Mutating a minibinder against a bacterial peroxiredoxin

The target is a bacterial peroxiredoxin, with the sequence: MAKKLLIMLVNTDPRNGEELGAPFFQASVAAAMDYEVEVVCTATAGRLMKKGVAEKLVVKEGSPKTVYDFIKEAHEAGVKFLCCSPNLDLFDMTKEDLIPECSGIVGGAYVIEEVMEGDNTKVLSY

The binder starts from the sequence: SGKEMLKAIKEILQKAKNGELNEEEFLQEMKDQFLAQFGASPKNEKLFEGMKPTLLEAYKEVRQ

Co-folded model of the target and the binder:
Amino acid sequence: MAKKLLIMLVNTDPRNGEELGAPFFQASVAAAMDYEVEVVCTATAGRLMKKGVAEKLVVKEGSPKTVYDFIKEAHEAGVKFLCCSPNLDLFDMTKEDLIPECSGIVGGAYVIEEVMEGDNTKVLSY
Amino acid sequence: SGKEMLKAIKEILQKAKNGELNEEEFLQEMKDQFLAQFGASPKNEKLFEGMKPTLLEAYKEVRQ
Repeated sequence: MAKKLLIMLVNTDPRNGEELGAPFFQASVAAAMDYEVEVVCTATAGRLMKKGVAEKLVVKEGSPKTVYDFIKEAHEAGVKFLCCSPNLDLFDMTKEDLIPECSGIVGGAYVIEEVMEGDNTKVLSY
Repeated sequence: SGKEMLKAIKEILQKAKNGELNEEEFLQEMKDQFLAQFGASPKNEKLFEGMKPTLLEAYKEVRQ
């Protein structure tokens, strides 16, 4: 039976790379356990889905590894990154501006439907 | 690309599954990996403490 982890980035400012460590680590643990993993980028974190942003961010000063490198690794492991639809207007982007690792655009009811659909979905918020 | 965090996490989970780590050792190896990837700072120490309950659930899952 598939288990699903839904990670909500609601209070994360990705320009402070330390705030991304916990959600990326949790996503990687869940992916390593073969769980279905989705990361919903909303609020200020929605900018992570815009081309040109994450590759200019680091998770710690002096690191050669960018935030985009973490996104790529997670995506290759099966993690789905989702952009919240209001963030398209908030960050002045169209669908064409989204990174290829963005698996889709979701609305506000998505999280509620996922949580209420079954007992196999867990939610973490950052 | 740098060193893959996912590979390191898979190795730690496999050790736990094999009975090679107790809970305290498992959490310490996960912490070392987290801090190596994201920085050994007071903020990250606190963030790791917040992840412990979820990581212990993962430990119990692989040990069953």

All structures and all effects of mutations described here are computed predictions, not measurements.

According to the prediction, the F38→L variant binds the target far worse than the parent sequence, meaning the best design so far. F38, in the binder's second helix, lies against target G21, F25, V59 and F70. Leucine is also hydrophobic but may fit this patch poorly. The variant cannot be placed on the target with confidence, so its contacts offer no explanation, and F38 stays.

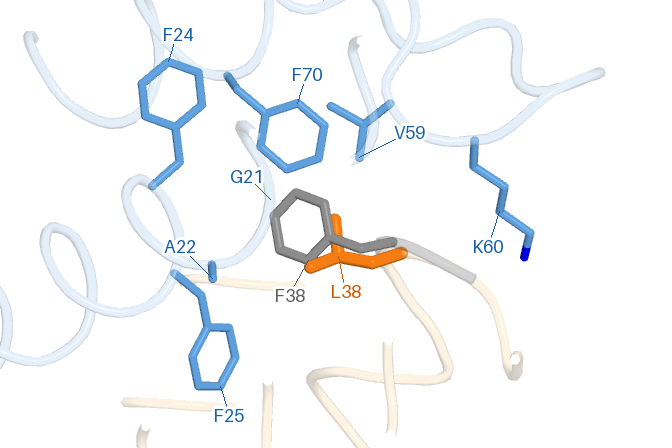
F38→L near target G21, F25, V59 and F70, with the old side chain in gray, the new one in orange and target residues in blue. Only one of the repeated predictions is pictured each time, with dashes for its possible hydrogen bonds; some don't hold up in repeat predictions, and the text doesn't count them.

The next change is F34→K, and the binder's predicted hold on the target becomes much looser. F34, also in the second helix, covers target G21, A22 and F25. Lysine still reaches A22 and F25 but leaves G21, and binder L55 parts from target F25. Replacing a ring with a charged chain on this nonpolar surface is probably costly, and the mutation is dropped.

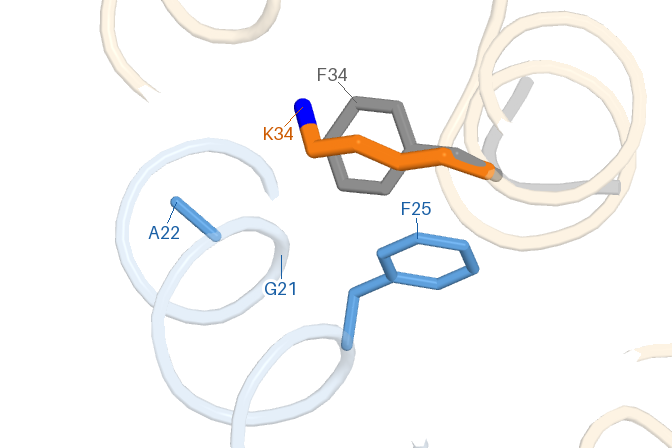
F34→K beside target G21, A22 and F25.

The expected effect of F38→N on affinity is detrimental. The small, polar asparagine keeps target G21 and V59 but no longer meets the rings of F25 and F70. The hydrogen bond from binder S41 to target E18 also disappears, and binder F34 leaves target G21, so the cost may be spread beyond the mutated site. The parent sequence is unchanged.

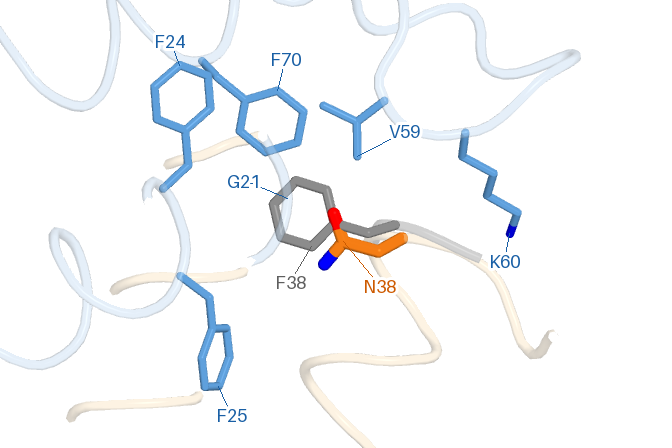
F38→N among target G21, F25, V59 and F70.

Binding to the target under L47→F is predicted to improve. In the binder's third helix, L47 only grazes target E18 and A22, whereas phenylalanine rests against target E19. Binder Q37 also gains a hydrogen bond to target K65. The larger side chain plausibly spans a gap that leucine leaves open, and this variant becomes the parent sequence.

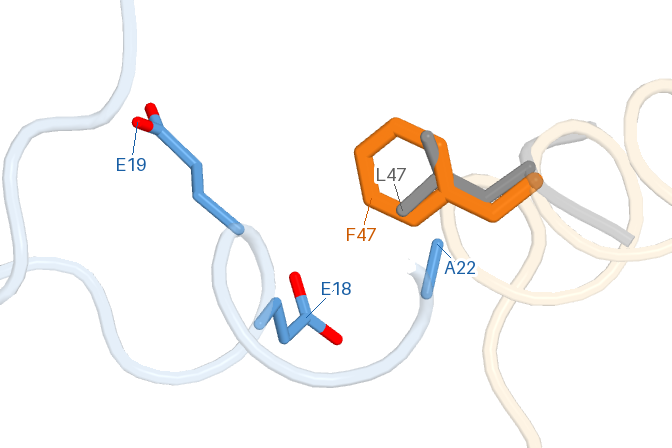
L47→F next to target E18, E19 and A22.

The E4→L + E61→D variant is predicted to bind about as well as the parent sequence. Binder position 4, in the first helix, has no lasting target contact with either side chain. In the third helix, aspartate preserves the salt bridge from position 61 to target K3, and trades contact with target M33 for a hydrogen bond to Y35. Keeping the negative charge may be enough here. Neither mutation is carried forward.

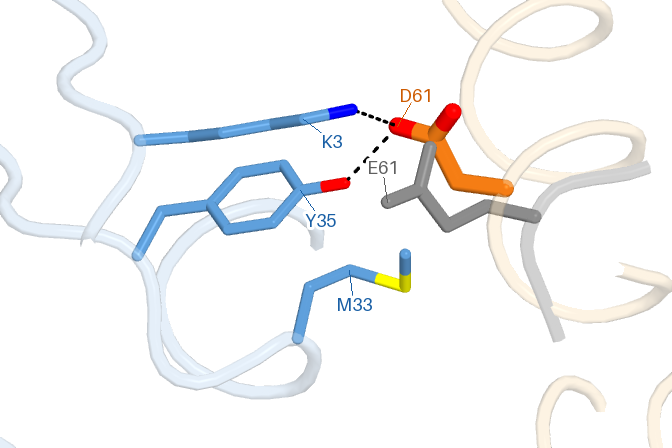
E61→D with target K3, M33 and Y35.

With L6→K + M30→V, the modelled hold on the target is much looser. In the binder's first helix, K6 keeps the leucine's contacts with target A32 and A77, exchanges S28 for A31, and hydrogen bonds to the A77 backbone. In the second helix, V30 still touches target F25, as methionine does. Elsewhere, binder F34 leaves target A22, and the backbone hydrogen bond from binder A36 to target K60 is lost. This variant alone cannot separate the two mutations, and both are discarded.

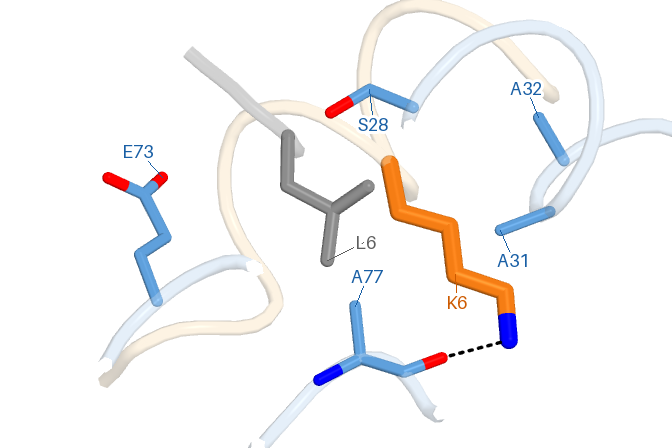
L6→K near target S28, A31, A32 and A77.

For L35→D, the computed effect on affinity is unfavorable. L35, in the binder's second helix, only brushes target K60, and aspartate makes no steady contact, so the contacts do not explain the loss. Aspartate favors helices less than leucine does and might unsettle the binder itself. L35 is retained.

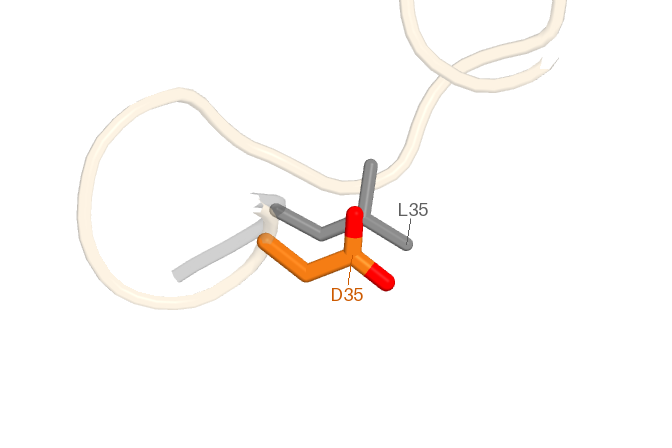
L35→D, with no target residue close enough to be drawn.

Predicted binding under F38→A + A58→R is severely impaired. Alanine at binder position 38 gives up target F25 and F70 and scarcely reaches G21 and V59. In the third helix, R58 keeps the alanine's contact with target M33 and adds Y35. The space vacated by the ring is a possible cause, though the bulky arginine could also contribute. The pair is rejected.

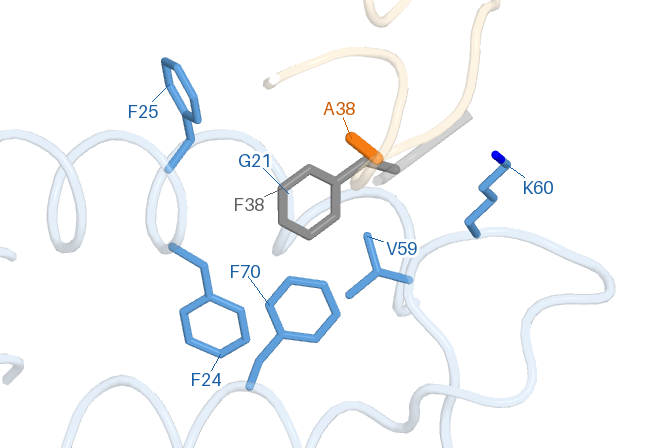
F38→A facing target G21, F25, V59 and F70.

According to the prediction, the G2→E + K3→E variant binds worse than the parent sequence. Both positions lie in the binder's opening loop. Where glycine hardly meets the target, E2 hydrogen bonds to target S28 and E73 and lies against F70 and A74. Binder E3, however, loses the lysine's salt bridge to target E76. Added negative charge near the target's acidic E73 and E76 may outweigh the new contacts, and the variant is set aside.

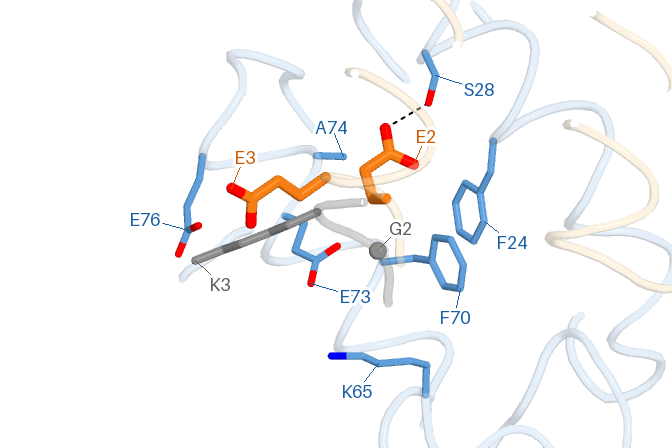
G2→E + K3→E near target S28, F70, E73, A74 and E76.

The change I9→L + K10→I + L35→R + N44→S greatly loosens the predicted hold. In the binder's first helix, position 9 still meets target F25, S28 and V29, and position 10 still meets A32. Binder positions 35 and 44 remain at the fringe, near target K60 and E18 respectively. Binder L6 loses target S28 and binder F34 loses target A22, but these shifts neither account clearly for so large an effect nor single out a mutation. None is kept.

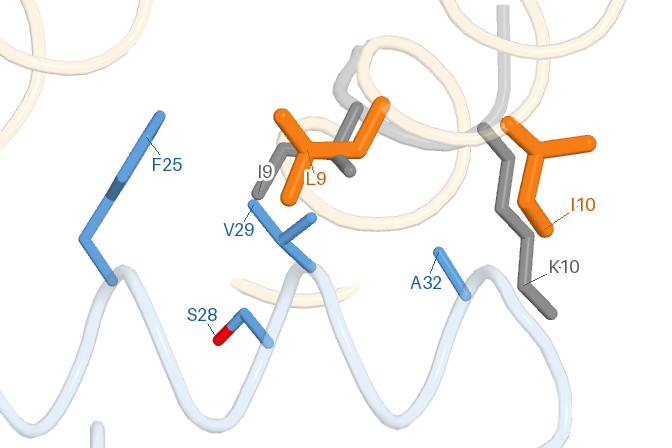
I9→L + K10→I against target F25, S28, V29 and A32.

Essentially no effect on affinity is expected from F38→D. Of the ring's partners on the target, aspartate retains only F70. The binder's first helix rearranges its contacts, with M5 moving from target F25 and F70 to S28, and binder G2 gains a backbone hydrogen bond to target E76. This adjustment may compensate, although the contacts do not really explain why aspartate is tolerated when leucine and asparagine are not. The parent sequence keeps F38.

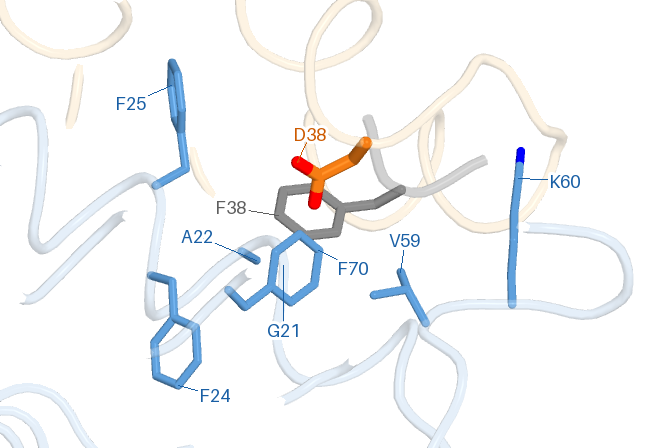
F38→D among target G21, F25, V59 and F70.

Binding under L6→K alone is predicted to be preserved. As before, the lysine exchanges target S28 for A31, keeps A32 and A77, and hydrogen bonds to the A77 backbone. Its long aliphatic stem presumably stands in for leucine. The earlier loss with L6→K + M30→V therefore points to the shorter, branched valine at binder position 30, either by itself or in combination with the lysine. L6→K brings no gain and is not adopted.

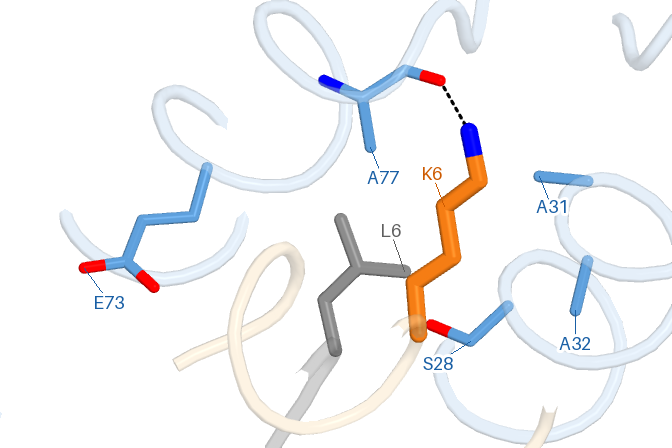
L6→K beside target S28, A31, A32 and A77.

The K3→A + M5→Y + M51→V + E61→I variant is computed to bind far worse than the parent sequence. Binder K3 loses its salt bridge to target E76, and binder E61 loses its own to target K3. In the first helix, Y5 keeps target F25 and F70 and adds S28. In the third, M51 spans target A22, F25 and Q26, while valine reaches only Q26. Lost charge pairing and thinner nonpolar contact could both matter, and the whole set is dropped.

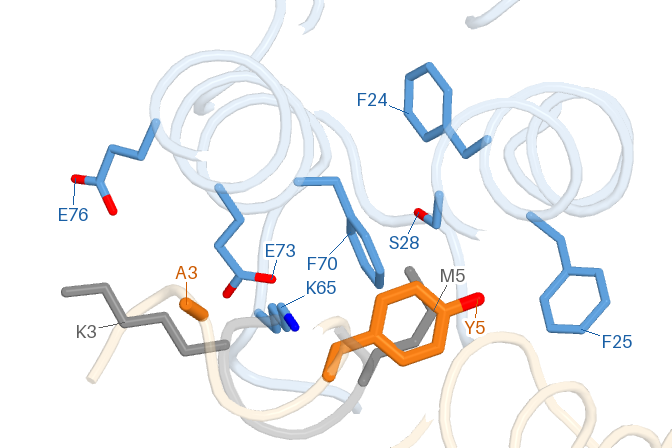
K3→A + M5→Y near target F25, S28, F70, E73 and E76.

With L55→M, the predicted hold is neither tighter nor looser. L55, in the binder's third helix, touches target F25 and V29, and methionine keeps only V29. The contact with F25 seems dispensable from this position, perhaps because other binder side chains surround that ring. The parent sequence retains leucine.

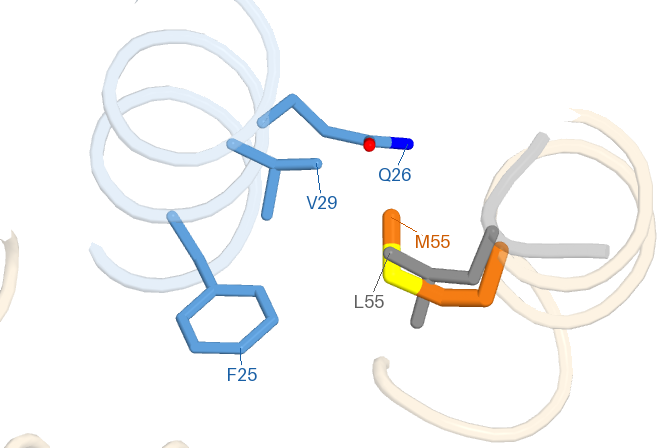
L55→M with target F25, Q26 and V29.

The modelled effect of G2→E + A36→D + F38→D + F47→L on affinity is strongly detrimental. Binder E2 finds no stable partner, D36 keeps the backbone hydrogen bond to target K60, and D38 touches target G21 and V59 but not F25 or F70. Restoring leucine at binder position 47 shifts its contact from target E19 to A22, and the bond from binder Q37 to target K65 disappears. Undoing an earlier gain and clustering acidic residues are both plausible costs. The variant is discarded.

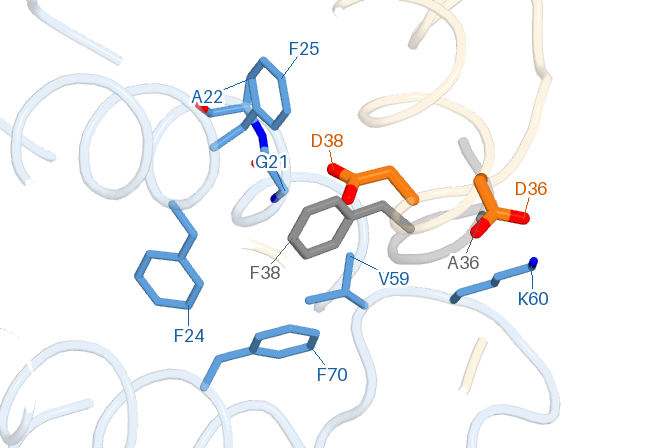
A36→D + F38→D near target G21, F25, V59, K60 and F70.

Binding under K3→N + A36→L is predicted to improve greatly. Binder N3 gives up the lysine's salt bridge to target E76, and instead lies against target E73 and hydrogen bonds to its backbone. In the second helix, L36 makes the same backbone hydrogen bond to target K60 as alanine. The short amide may anchor the opening loop more closely, but the credit cannot be divided between the mutations. Both enter the parent sequence.

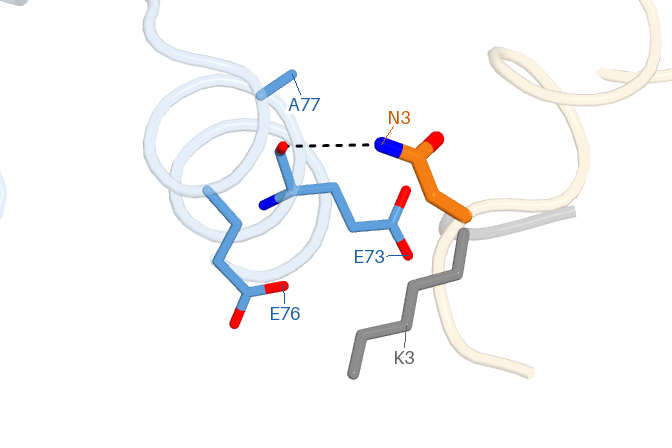
K3→N beside target E73, E76 and A77.

According to the prediction, the M51→Y variant binds far worse than this new parent sequence. Tyrosine keeps target F25 and Q26 but loses A22. Binder F34 also leaves target A22, and binder N3 loses its hydrogen bond to target E73. A flexible methionine probably fits this site in a way that a rigid ring cannot, so M51 stays.

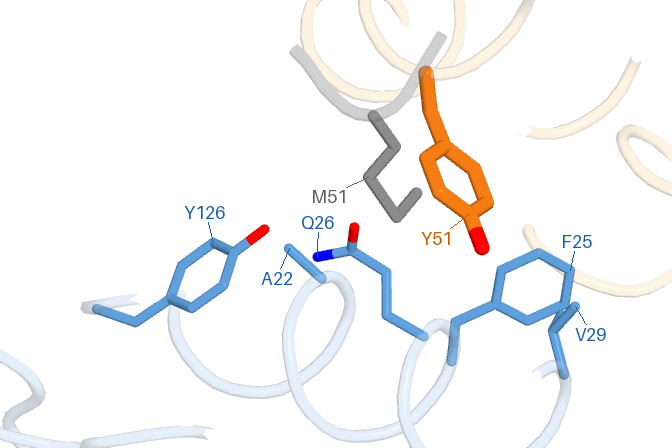
M51→Y among target A22, F25, Q26, V29 and Y126.

The change K7→Y + N22→S + Q37→H + K43→S tightens the predicted hold. Binder positions 7, in the first helix, and 22, in a loop, make no persistent target contact before or after. Position 37, in the second helix, stays at the margin near target V59, K60 and F70. In the third helix, K43 leans on target E18, whereas serine hydrogen bonds to it, and binder F38 now also reaches target F24. These contacts may underlie the gain, though no mutation is tested alone. All four are kept.

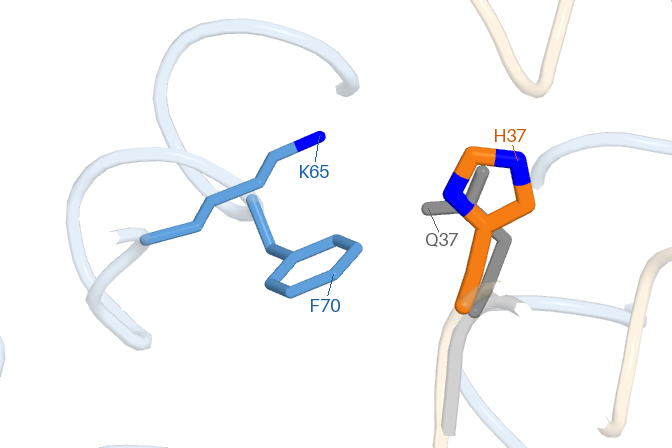
Q37→H near target K65 and F70.

This variant is the best design overall, with a confidently modelled interface and predicted binding far better than that of the starting design. It carries K3→N + K7→Y + N22→S + A36→L + Q37→H + K43→S + L47→F, giving the sequence: SGNEMLYAIKEILQKAKNGELSEEEFLQEMKDQFLLHFGASPSNEKFFEGMKPTLLEAYKEVRQ

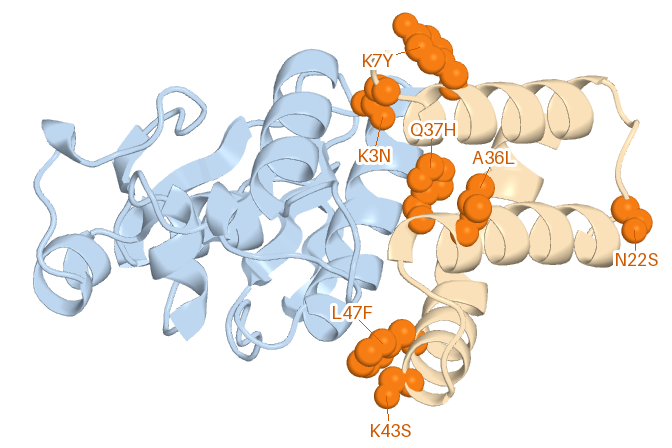
The final complex, with the target in pale blue, the binder in pale orange and the side chains that differ from the start as orange spheres.

Against this target, the predictions favor a hydrophobic binder face built around target F25. Binder M5, I9, M30, F34, F38 and M51 surround that ring, while L6, L13, L55 and A58 cover the neighboring patch of target V29, A32 and M33. The preferred side chains are phenylalanine at 34, flexible methionine at 51 and probably methionine at 30. Nothing tried at 38 surpasses phenylalanine, and only aspartate roughly matches it. Positions 6 and 55 are more forgiving, accepting lysine and methionine respectively.

Around this center, the predictions favor phenylalanine over leucine at binder position 47, near target E18 and E19. They also favor the combinations that place short hydrogen bonding side chains at the rim: N3 against target E73, introduced with L36, and S43 against target E18, introduced with Y7, S22 and H37. Either acidic residue at binder position 61 can pair with target K3. The changes they disfavor in the binder are lysine at 34, aspartate at 35, leucine or asparagine at 38, tyrosine at 51, and paired glutamates at 2 and 3 beside the target's acidic E73 and E76.